Reading a minibinder interface on hydrogenase maturation protease

A tryptophan sits beside a patch of leucines, alanines and an isoleucine on our target, a bacterial hydrogenase maturation protease. Charged and polar side chains border this largely helical site, and the binder is an 87-residue miniprotein with three helices.

Target sequence: MSPPTPTLVIGIGHEWRGDDAAALLVARHLREQDCPQVLVREMSGNAADLLNTWQEAAAVMVVDAIHGPAAPGTIYRFDAQSEPLPADLFPACSTHAWGVAEAVALGRILQCLPPTLIIYGIVGQNFGLGTGLSPPVAPAIPEVAQRILKEIEYLKR

Starting binder: QRSLSEEERRRRMMPRVVRLIEALERSERDEEEGEEEEEEEREERRESNERLADILMEVMARNPKIEEKVLSLIERQKEERRRAAAQ

The predicted pose of the binder on its target:
Amino acid sequence: MSPPTPTLVIGIGHEWRGDDAAALLVARHLREQDCPQVLVREMSGNAADLLNTWQEAAAVMVVDAIHGPAAPGTIYRFDAQSEPLPADLFPACSTHAWGVAEAVALGRILQCLPPTLIIYGIVGQNFGLGTGLSPPVAPAIPEVAQRILKEIEYLKR
Amino acid sequence: QRSLSEEERRRRMMPRVVRLIEALERSERDEEEGEEEEEEEREERRESNERLADILMEVMARNPKIEEKVLSLIERQKEERRRAAAQ
């Protein structure tokens, strides 16, 4: 009898750049629940590090603050195995140099993505240095954490 | 910092990785070589593929399993091209 493989949750961001801290706060929210089925990492989102980090993981959930036309705090969910990430939501070199979009693109064409790879995007409002978390983004943090826990429960079925 | 031998290895491998990425990216889009596209789209695609090649070279340097996969894919692409040319 082998133990269940934990789900890797990666929060991507920068603590001092406003809403770019949102995904780090999601990761910390999950870590505080001390759930043995969840392995939490906080990363800056460098594409090579992502590919190396998720290399042998069976299930990965990535959280990232994104730019987009939707209202701040809007939550997007993408199944990276099913489709490429929408380029208009993950512009190259915006908040992260070679980041999540590039890691997914490369993993797809090399066929080396984790069998389950879900990307949760939180639309940010302000990414300025020292600006703190925007009020409309704050409620997304516990909401994304709850969605991740439900997703993990579903994977166990 | 890369050594001189590592920089030479990178210089020889980079064109192969770029060609691999271009071929695989085209296959995922289900497009044939030579399809019409705007010059701006072509340039954006070239720049994207170059970024992916840089990332892949960095990953290969640090991960032998990924390096083996990439080399295998390069060899498979060469075999497929050789078979197509022989028909």

All structures and outcomes here are computational predictions, and none has been measured experimentally.

Helix 2 of the binder lays L52, I55, L56 and V59 across the patch, which includes target A48, L51, L106 and L110, with the tryptophan, W98, next to binder I55. Helices 1 and 3 add flanking contacts. Binder E28, R51, R62 and K65 form salt bridges with target R108, E102, D49 and E56, respectively. Mutations are always in the binder, and each mutant is compared with the parent sequence, the best design up to that point.

1. V59A/K69F is much less likely to bind, by the model. In the parent, V59 rests against target A48 and L51, and K69 on helix 3 hydrogen-bonds to the backbone of target L110. Alanine offers less surface, and phenylalanine cannot donate that bond. The mutant cannot be placed reliably on the target, so the two effects cannot be separated.

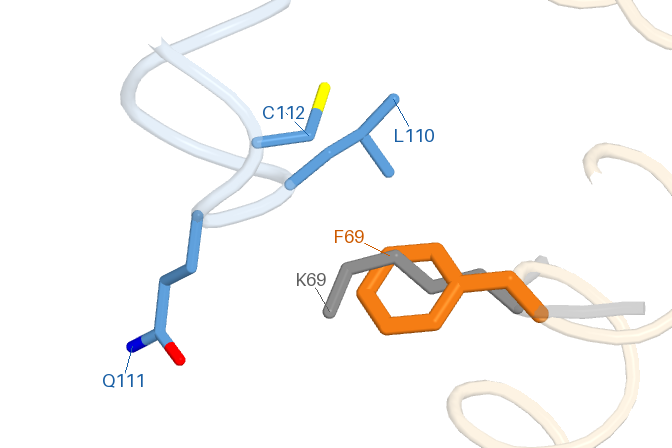
K69F overlaid on the parent's pose near target L110, Q111 and C112, with the old side chain gray, the new one orange and target residues blue. Only one of the repeated predictions is pictured each time, with dashes for its possible hydrogen bonds; a bond that most other predictions lack is treated as absent in the text.

2. L52K/V59R/R62K is predicted to be very harmful. L52 normally lies against target E102, A105 and L106, V59 covers target A48 and L51, and R62 pairs with target D49. No dependable pose emerges. Lysine keeps the charge at 62, so a likelier problem is the two new charges at packing positions, where shedding water would be costly.

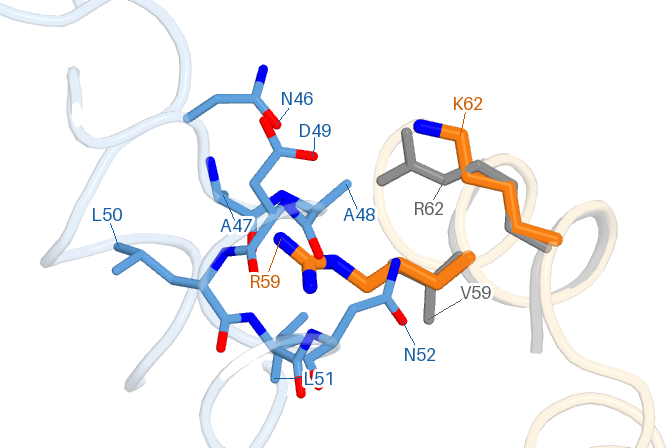
V59R and R62K overlaid on the parent's pose, near target A48, D49, L51 and N52.

3. E44A/E79V is predicted to be harmless, with no real gain either. Position 44 on helix 2 and position 79 on helix 3 make no lasting contact with the target before or after mutation, which probably explains why both charges can go. The parent stays.

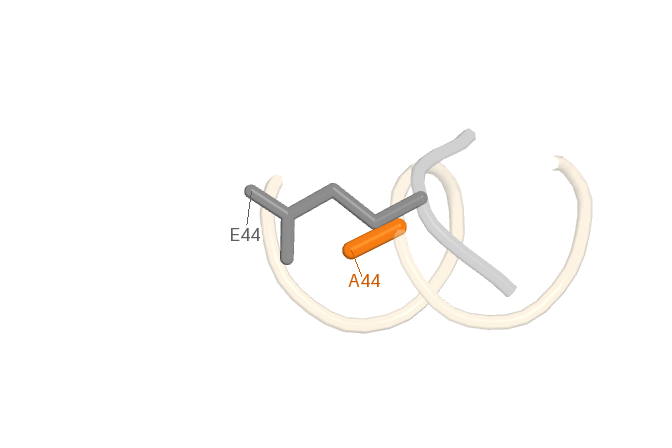
E44A, with no target residue near enough to be drawn.

4. The model rates L24F/I55L/L56I less likely to bind. On helix 1, F24 adds target R108 to the contact that leucine makes with target I109. On helix 2, however, L55 loses target A48 and I56 loses target L110. Binder R51 and L52 also lose their salt bridge and packing, respectively, with target E102, and binder E58 leaves target A48. Leucine and isoleucine differ only in branching, but together these mutations seem to loosen the central helix.

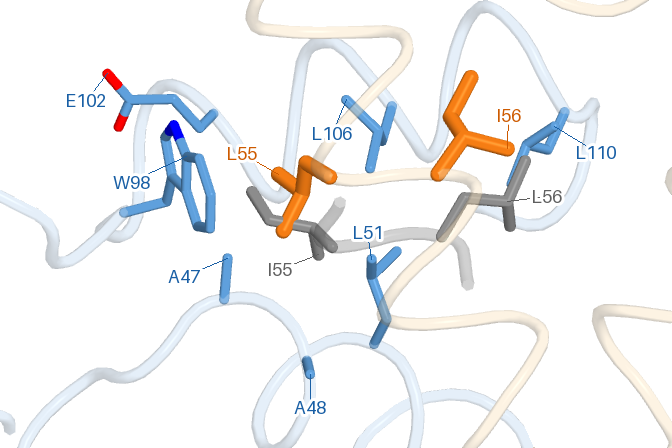
I55L and L56I among target A47, A48, L51, W98, E102, L106 and L110.

5. For I21R/L56N/E58M, the prediction is severe harm. The parent's I21 grazes target L106 and I109, L56 packs against target L106 and L110, and E58 lies on target A48. The model finds no convincing arrangement for the mutant. Polar groups at 21 and 56 would face hydrocarbon that cannot satisfy their hydrogen bonds, a plausible cause, though no mutation is tested alone.

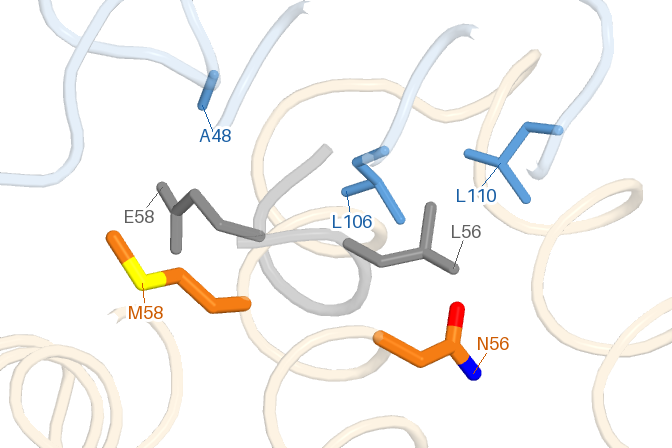
L56N and E58M beside target A48, L106 and L110.

6. L24R/E28I/I55L is about as likely to bind as the parent, by the model, and is not kept. R24 trades packing against target I109 for hydrogen bonds to that residue's backbone and to target Q111. I28 gives up the salt bridge with target R108 and settles against I109 instead. Binder positions 55 and 58 again lose target A48. The new helix 1 contacts may offset the losses, and I55L is evidently tolerable in this company.

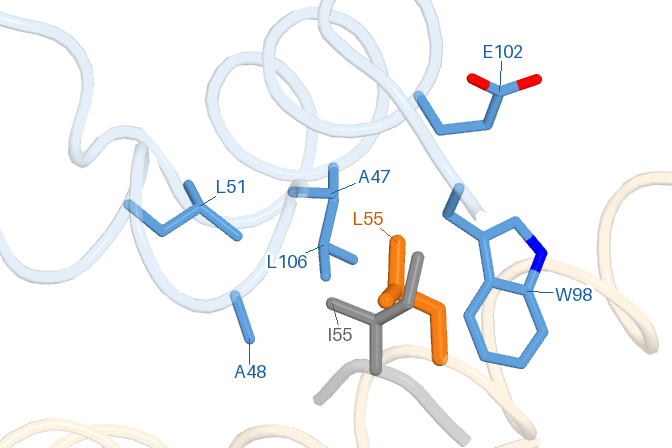
I55L near target A47, A48, L51, W98, E102 and L106.

7. E25Y/I55V/I66T comes out far less likely to bind in the model. Y25 loses the glancing contact of E25 with target I109, and the shorter V55 no longer reaches target E102. T66 hydrogen-bonds to target Q55 where isoleucine packs, and binder N63 gains a bond to Q55 too, while the bridge from binder E28 to target R108 disappears. Exposed hydrogen bonds compete with water, so these gains may be poor compensation.

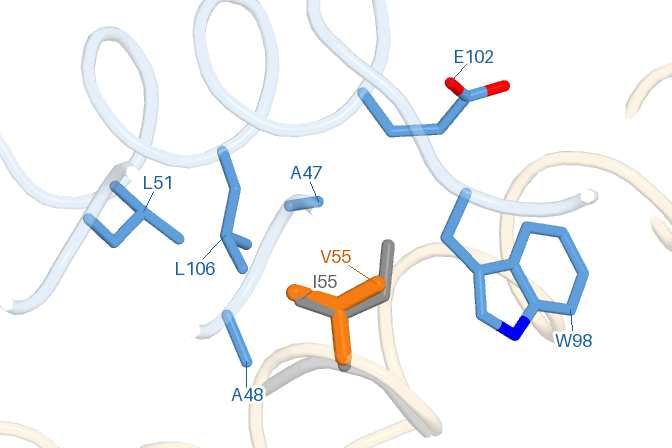
I55V with target A47, A48, L51, W98, E102 and L106.

8. E28L/I66V is also predicted to do great harm. L28 exchanges the salt bridge with target R108 for packing against target I109. V66, one carbon smaller than the isoleucine that leans on target Q55, only brushes Q55 and L110 of the target. Mutant 6 tolerates a similar exchange at 28, which casts suspicion on the smaller residue at 66, although R24 may be compensating there.

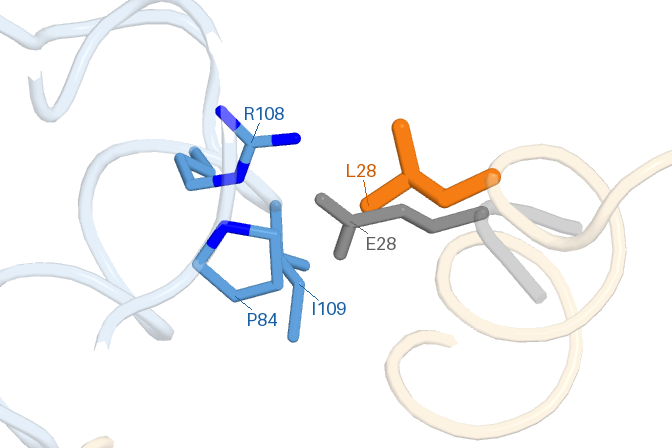
E28L next to target P84, R108 and I109.

9. S48F/R62A/I66F is more likely to bind, by the model. Serine 48 on helix 2 has no regular partner, whereas F48 reaches target A105. F66 keeps the contact with target Q55 and extends to target L110 and C112. A62 gives up the bridge to target D49 and just grazes target N52, and binder K69 loses its backbone hydrogen bond. The added nonpolar coverage apparently outweighs two polar losses, though no single mutation can be credited. All three enter the parent sequence.

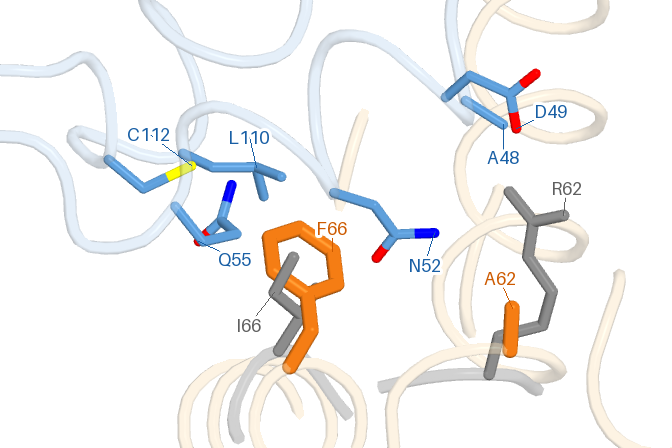
I66F and R62A with target A48, D49, N52, Q55, L110 and C112.

10. Against this new parent, E25N/L73F is predicted to be strongly harmful. E25 only skims target I109, and L73 on helix 3 now only skims target L110. The mutant has no trustworthy pose. A rigid ring at 73 might crowd the interface, but such light contacts do not explain so large an effect.

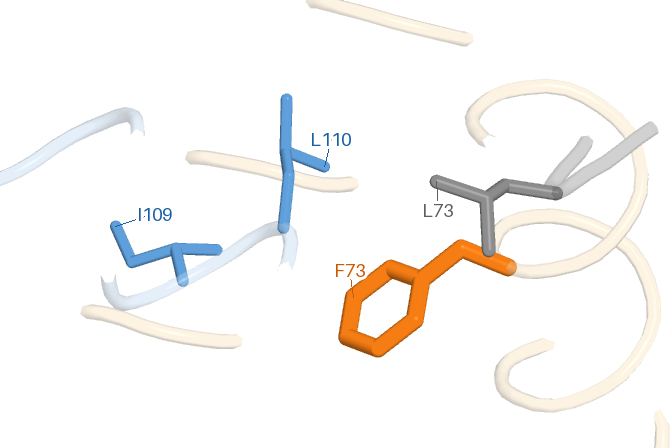
L73F beside target I109 and L110.

11. The model makes E58D/F66A much less likely to bind. The shorter D58 hardly reaches target A48, against which glutamate packs. A66 loses all the ring's contacts with target Q55, L110 and C112, and the bridge from binder K65 to target E56 goes as well. Removing the ring probably leaves helix 3 poorly anchored, in keeping with the earlier mutants that shrink position 66.

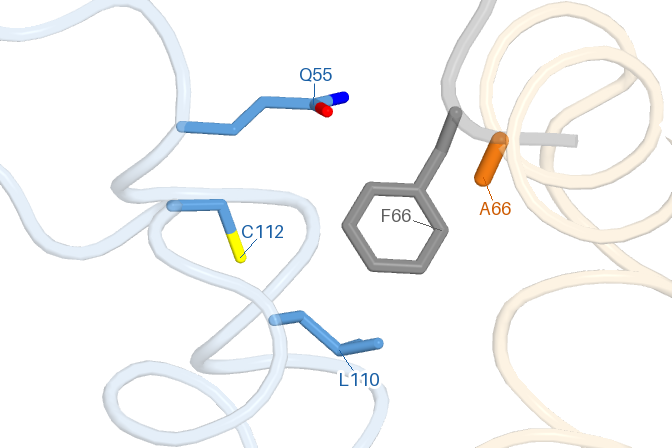
F66A facing target Q55, L110 and C112.

12. N63Q/K65N is predicted to be highly harmful. N63, in the loop between helices 2 and 3, hydrogen-bonds to target N52, and K65 pairs with target E56. Glutamine moves the amide one carbon farther out, while asparagine at 65 lacks both the charge and the reach of lysine. The model cannot settle on a pose, suggesting that at least one of these polar positions matters.

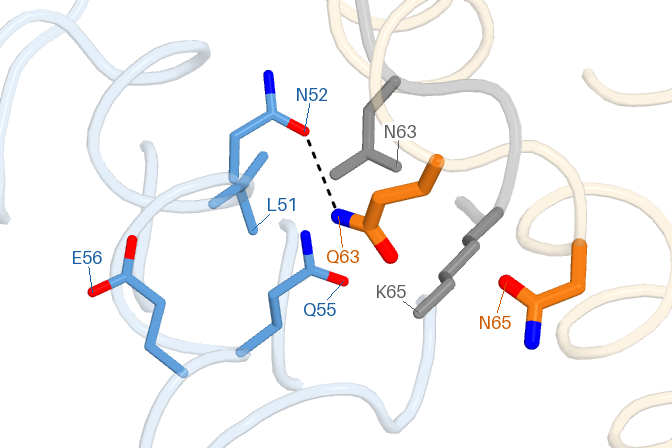
N63Q and K65N near target L51, N52, Q55 and E56.

13. L20M/E28Q/K69R is less likely to bind, by the model. M20 grazes target L110 just as leucine does. Q28 still packs against target I109 but replaces the bridge to target R108 with a hydrogen bond to the I109 backbone. R69 turns a faint contact with target Q55 into a hydrogen bond, and packing against I109 passes from binder I21 to E25. The lost charge pair may be worth more than the new bonds.

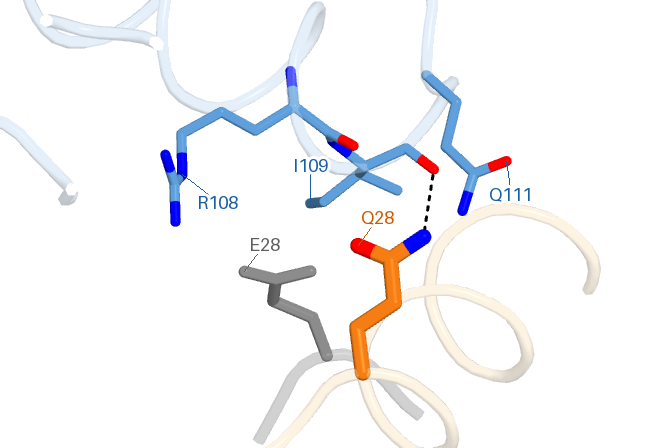
Target R108, I109 and Q111 around E28Q.

14. L56A/V59A is predicted to be helpful. A56 keeps target L106 but loses L110, and A59 keeps target A48, loses L51 and gains a backbone hydrogen bond to target N52. Binder F66 leaves target Q55 and C112 and now lies on target L51 and L110, while binder K69 takes up C112. Binder E25 replaces I21 against target I109, and binder E58 comes close to the like-charged target D49. Alanine favors helices, and two small side chains may let helix 2 sit closer while the ring covers the vacated leucines. Both mutations join the parent sequence, so V59A, also present in mutant 1, is not harmful in every setting.

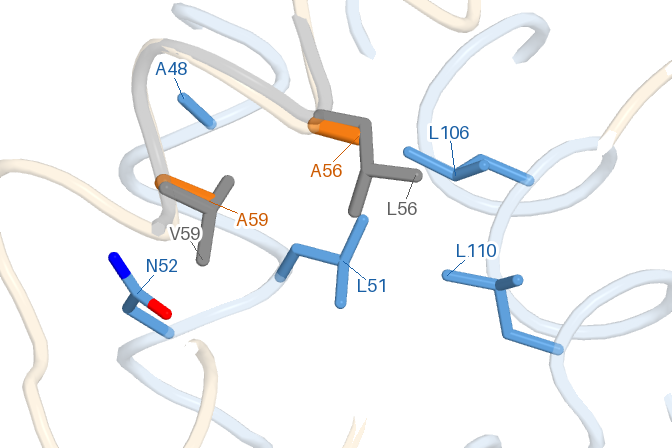
V59A and L56A opposite target A48, L51, N52, L106 and L110.

15. With F66M/K69F, binding becomes far less likely in the model. The mutations remove the ring that covers target L51 and L110 and the lysine that lies along target C112, and no reliable pose remains. Flexible methionine may fill the space less well. K69F is also shared with mutant 1, which suggests, without isolating it, that a ring fits poorly at 69.

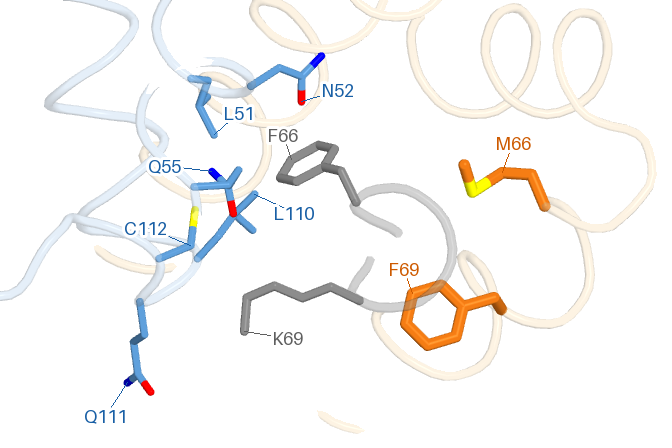
F66M and K69F overlaid on the parent's pose, near target L51, Q55, L110 and C112.

16. L4P/E58D is predicted to make essentially no difference, and the parent is retained. Position 4, near the start of helix 1, has no stable target contact as either residue. D58 only brushes target A48, giving up glutamate's packing there and its hydrogen bond to target N46, but it also escapes the nearby negative charge of target D49. These effects may cancel. The result points to F66A as the main problem in mutant 11, although the parents differ.

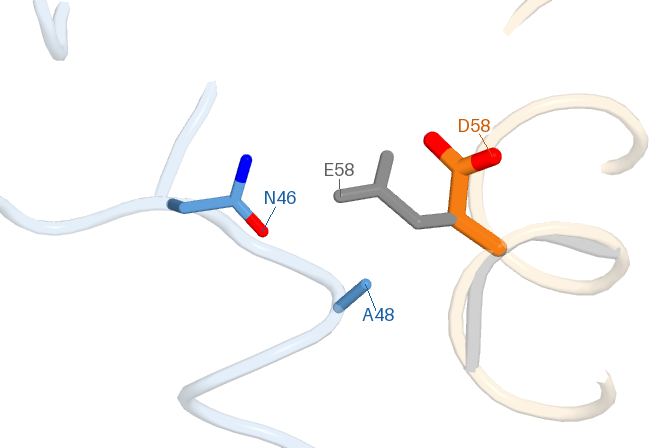
E58D beside target N46 and A48.

17. The model predicts that E25D/F66Y is harmful. D25 still packs against target I109, and binder I21 and L24 gain contacts with target I109 and L110, respectively. Y66, however, lies against target Q55 and C112 in place of L51 and L110. Its hydroxyl may draw the ring toward more polar surroundings, leaving the leucines less well covered, though E25D could contribute.

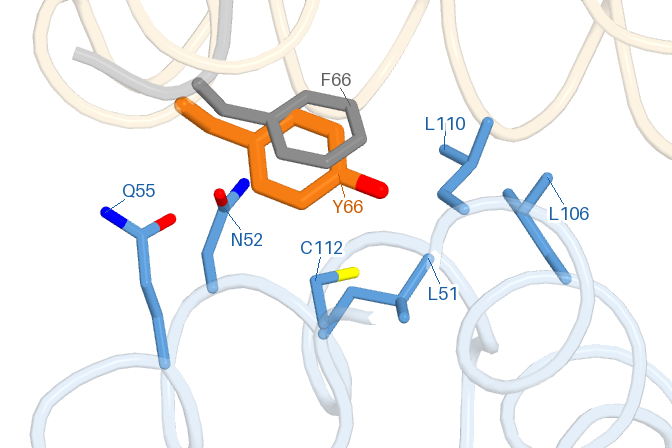
F66Y among target L51, N52, Q55, L106, L110 and C112.

18. E25R/L52Y/K65L is much less likely to bind, by the model, which finds no credible pose. R25 reverses the charge of a residue lying on target I109, not far from the positive target R108. Y52 puts a bulky ring where leucine fits against target E102, A105 and L106, and L65 cannot pair with target E56. Any of the three could be responsible.

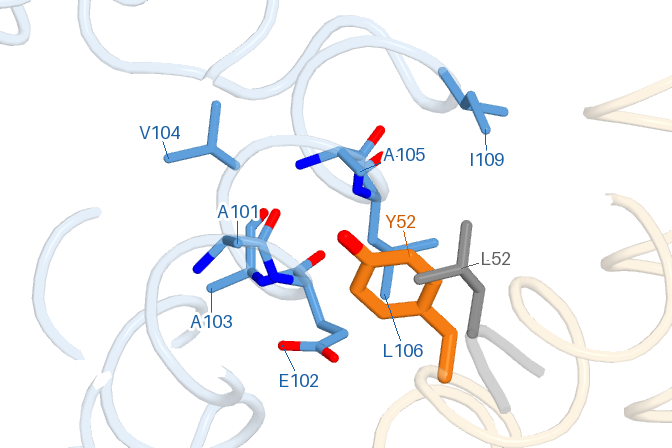
L52Y overlaid on the parent's pose, near target E102, A105, L106 and I109.

The best design overall is mutant 14, which carries S48F/L56A/V59A/R62A/I66F relative to the start. It is predicted to be far more likely to bind than the starting binder, and its modelled interface is confident.

Final binder: QRSLSEEERRRRMMPRVVRLIEALERSERDEEEGEEEEEEEREERREFNERLADIAMEAMAANPKFEEKVLSLIERQKEERRRAAAQ

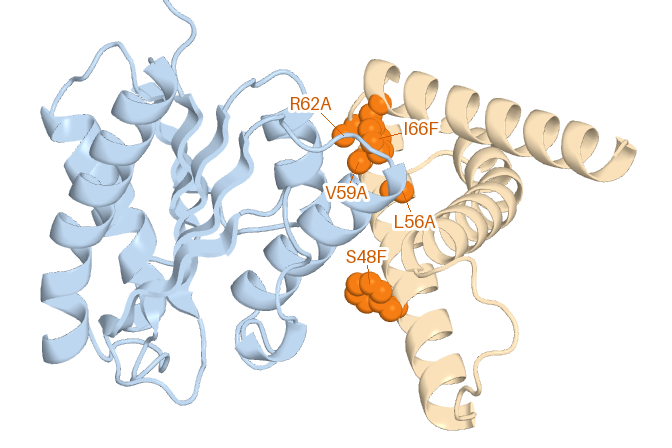
The final complex, with the target pale blue, the binder pale orange and the side chains that differ from the start as orange spheres.

What does this target want? The predictions favor a nonpolar face on helix 2: F48 against target A105, L52 and I55 around target E102 and L106, and a pair of alanines at 56 and 59 against target L106 and A48. On helix 3 they favor phenylalanine at 66, covering target L51 and L110, with L73 also on L110 and K69 along target C112. On helix 1, I21 meets target L106, while L24 and E25 cover target I109.

At the border, the predictions favor keeping binder R51 with target E102, binder K65 with target E56, and binder N63 with target N52. The bridge to target D49 appears dispensable, and position 58 accepts either acidic residue. Most of these preferences are inferred from combined mutations, but the predictions argue against charged or polar side chains at 52, 56 and 59, a small residue or tyrosine at 66, and added rings at 52, 69 and 73.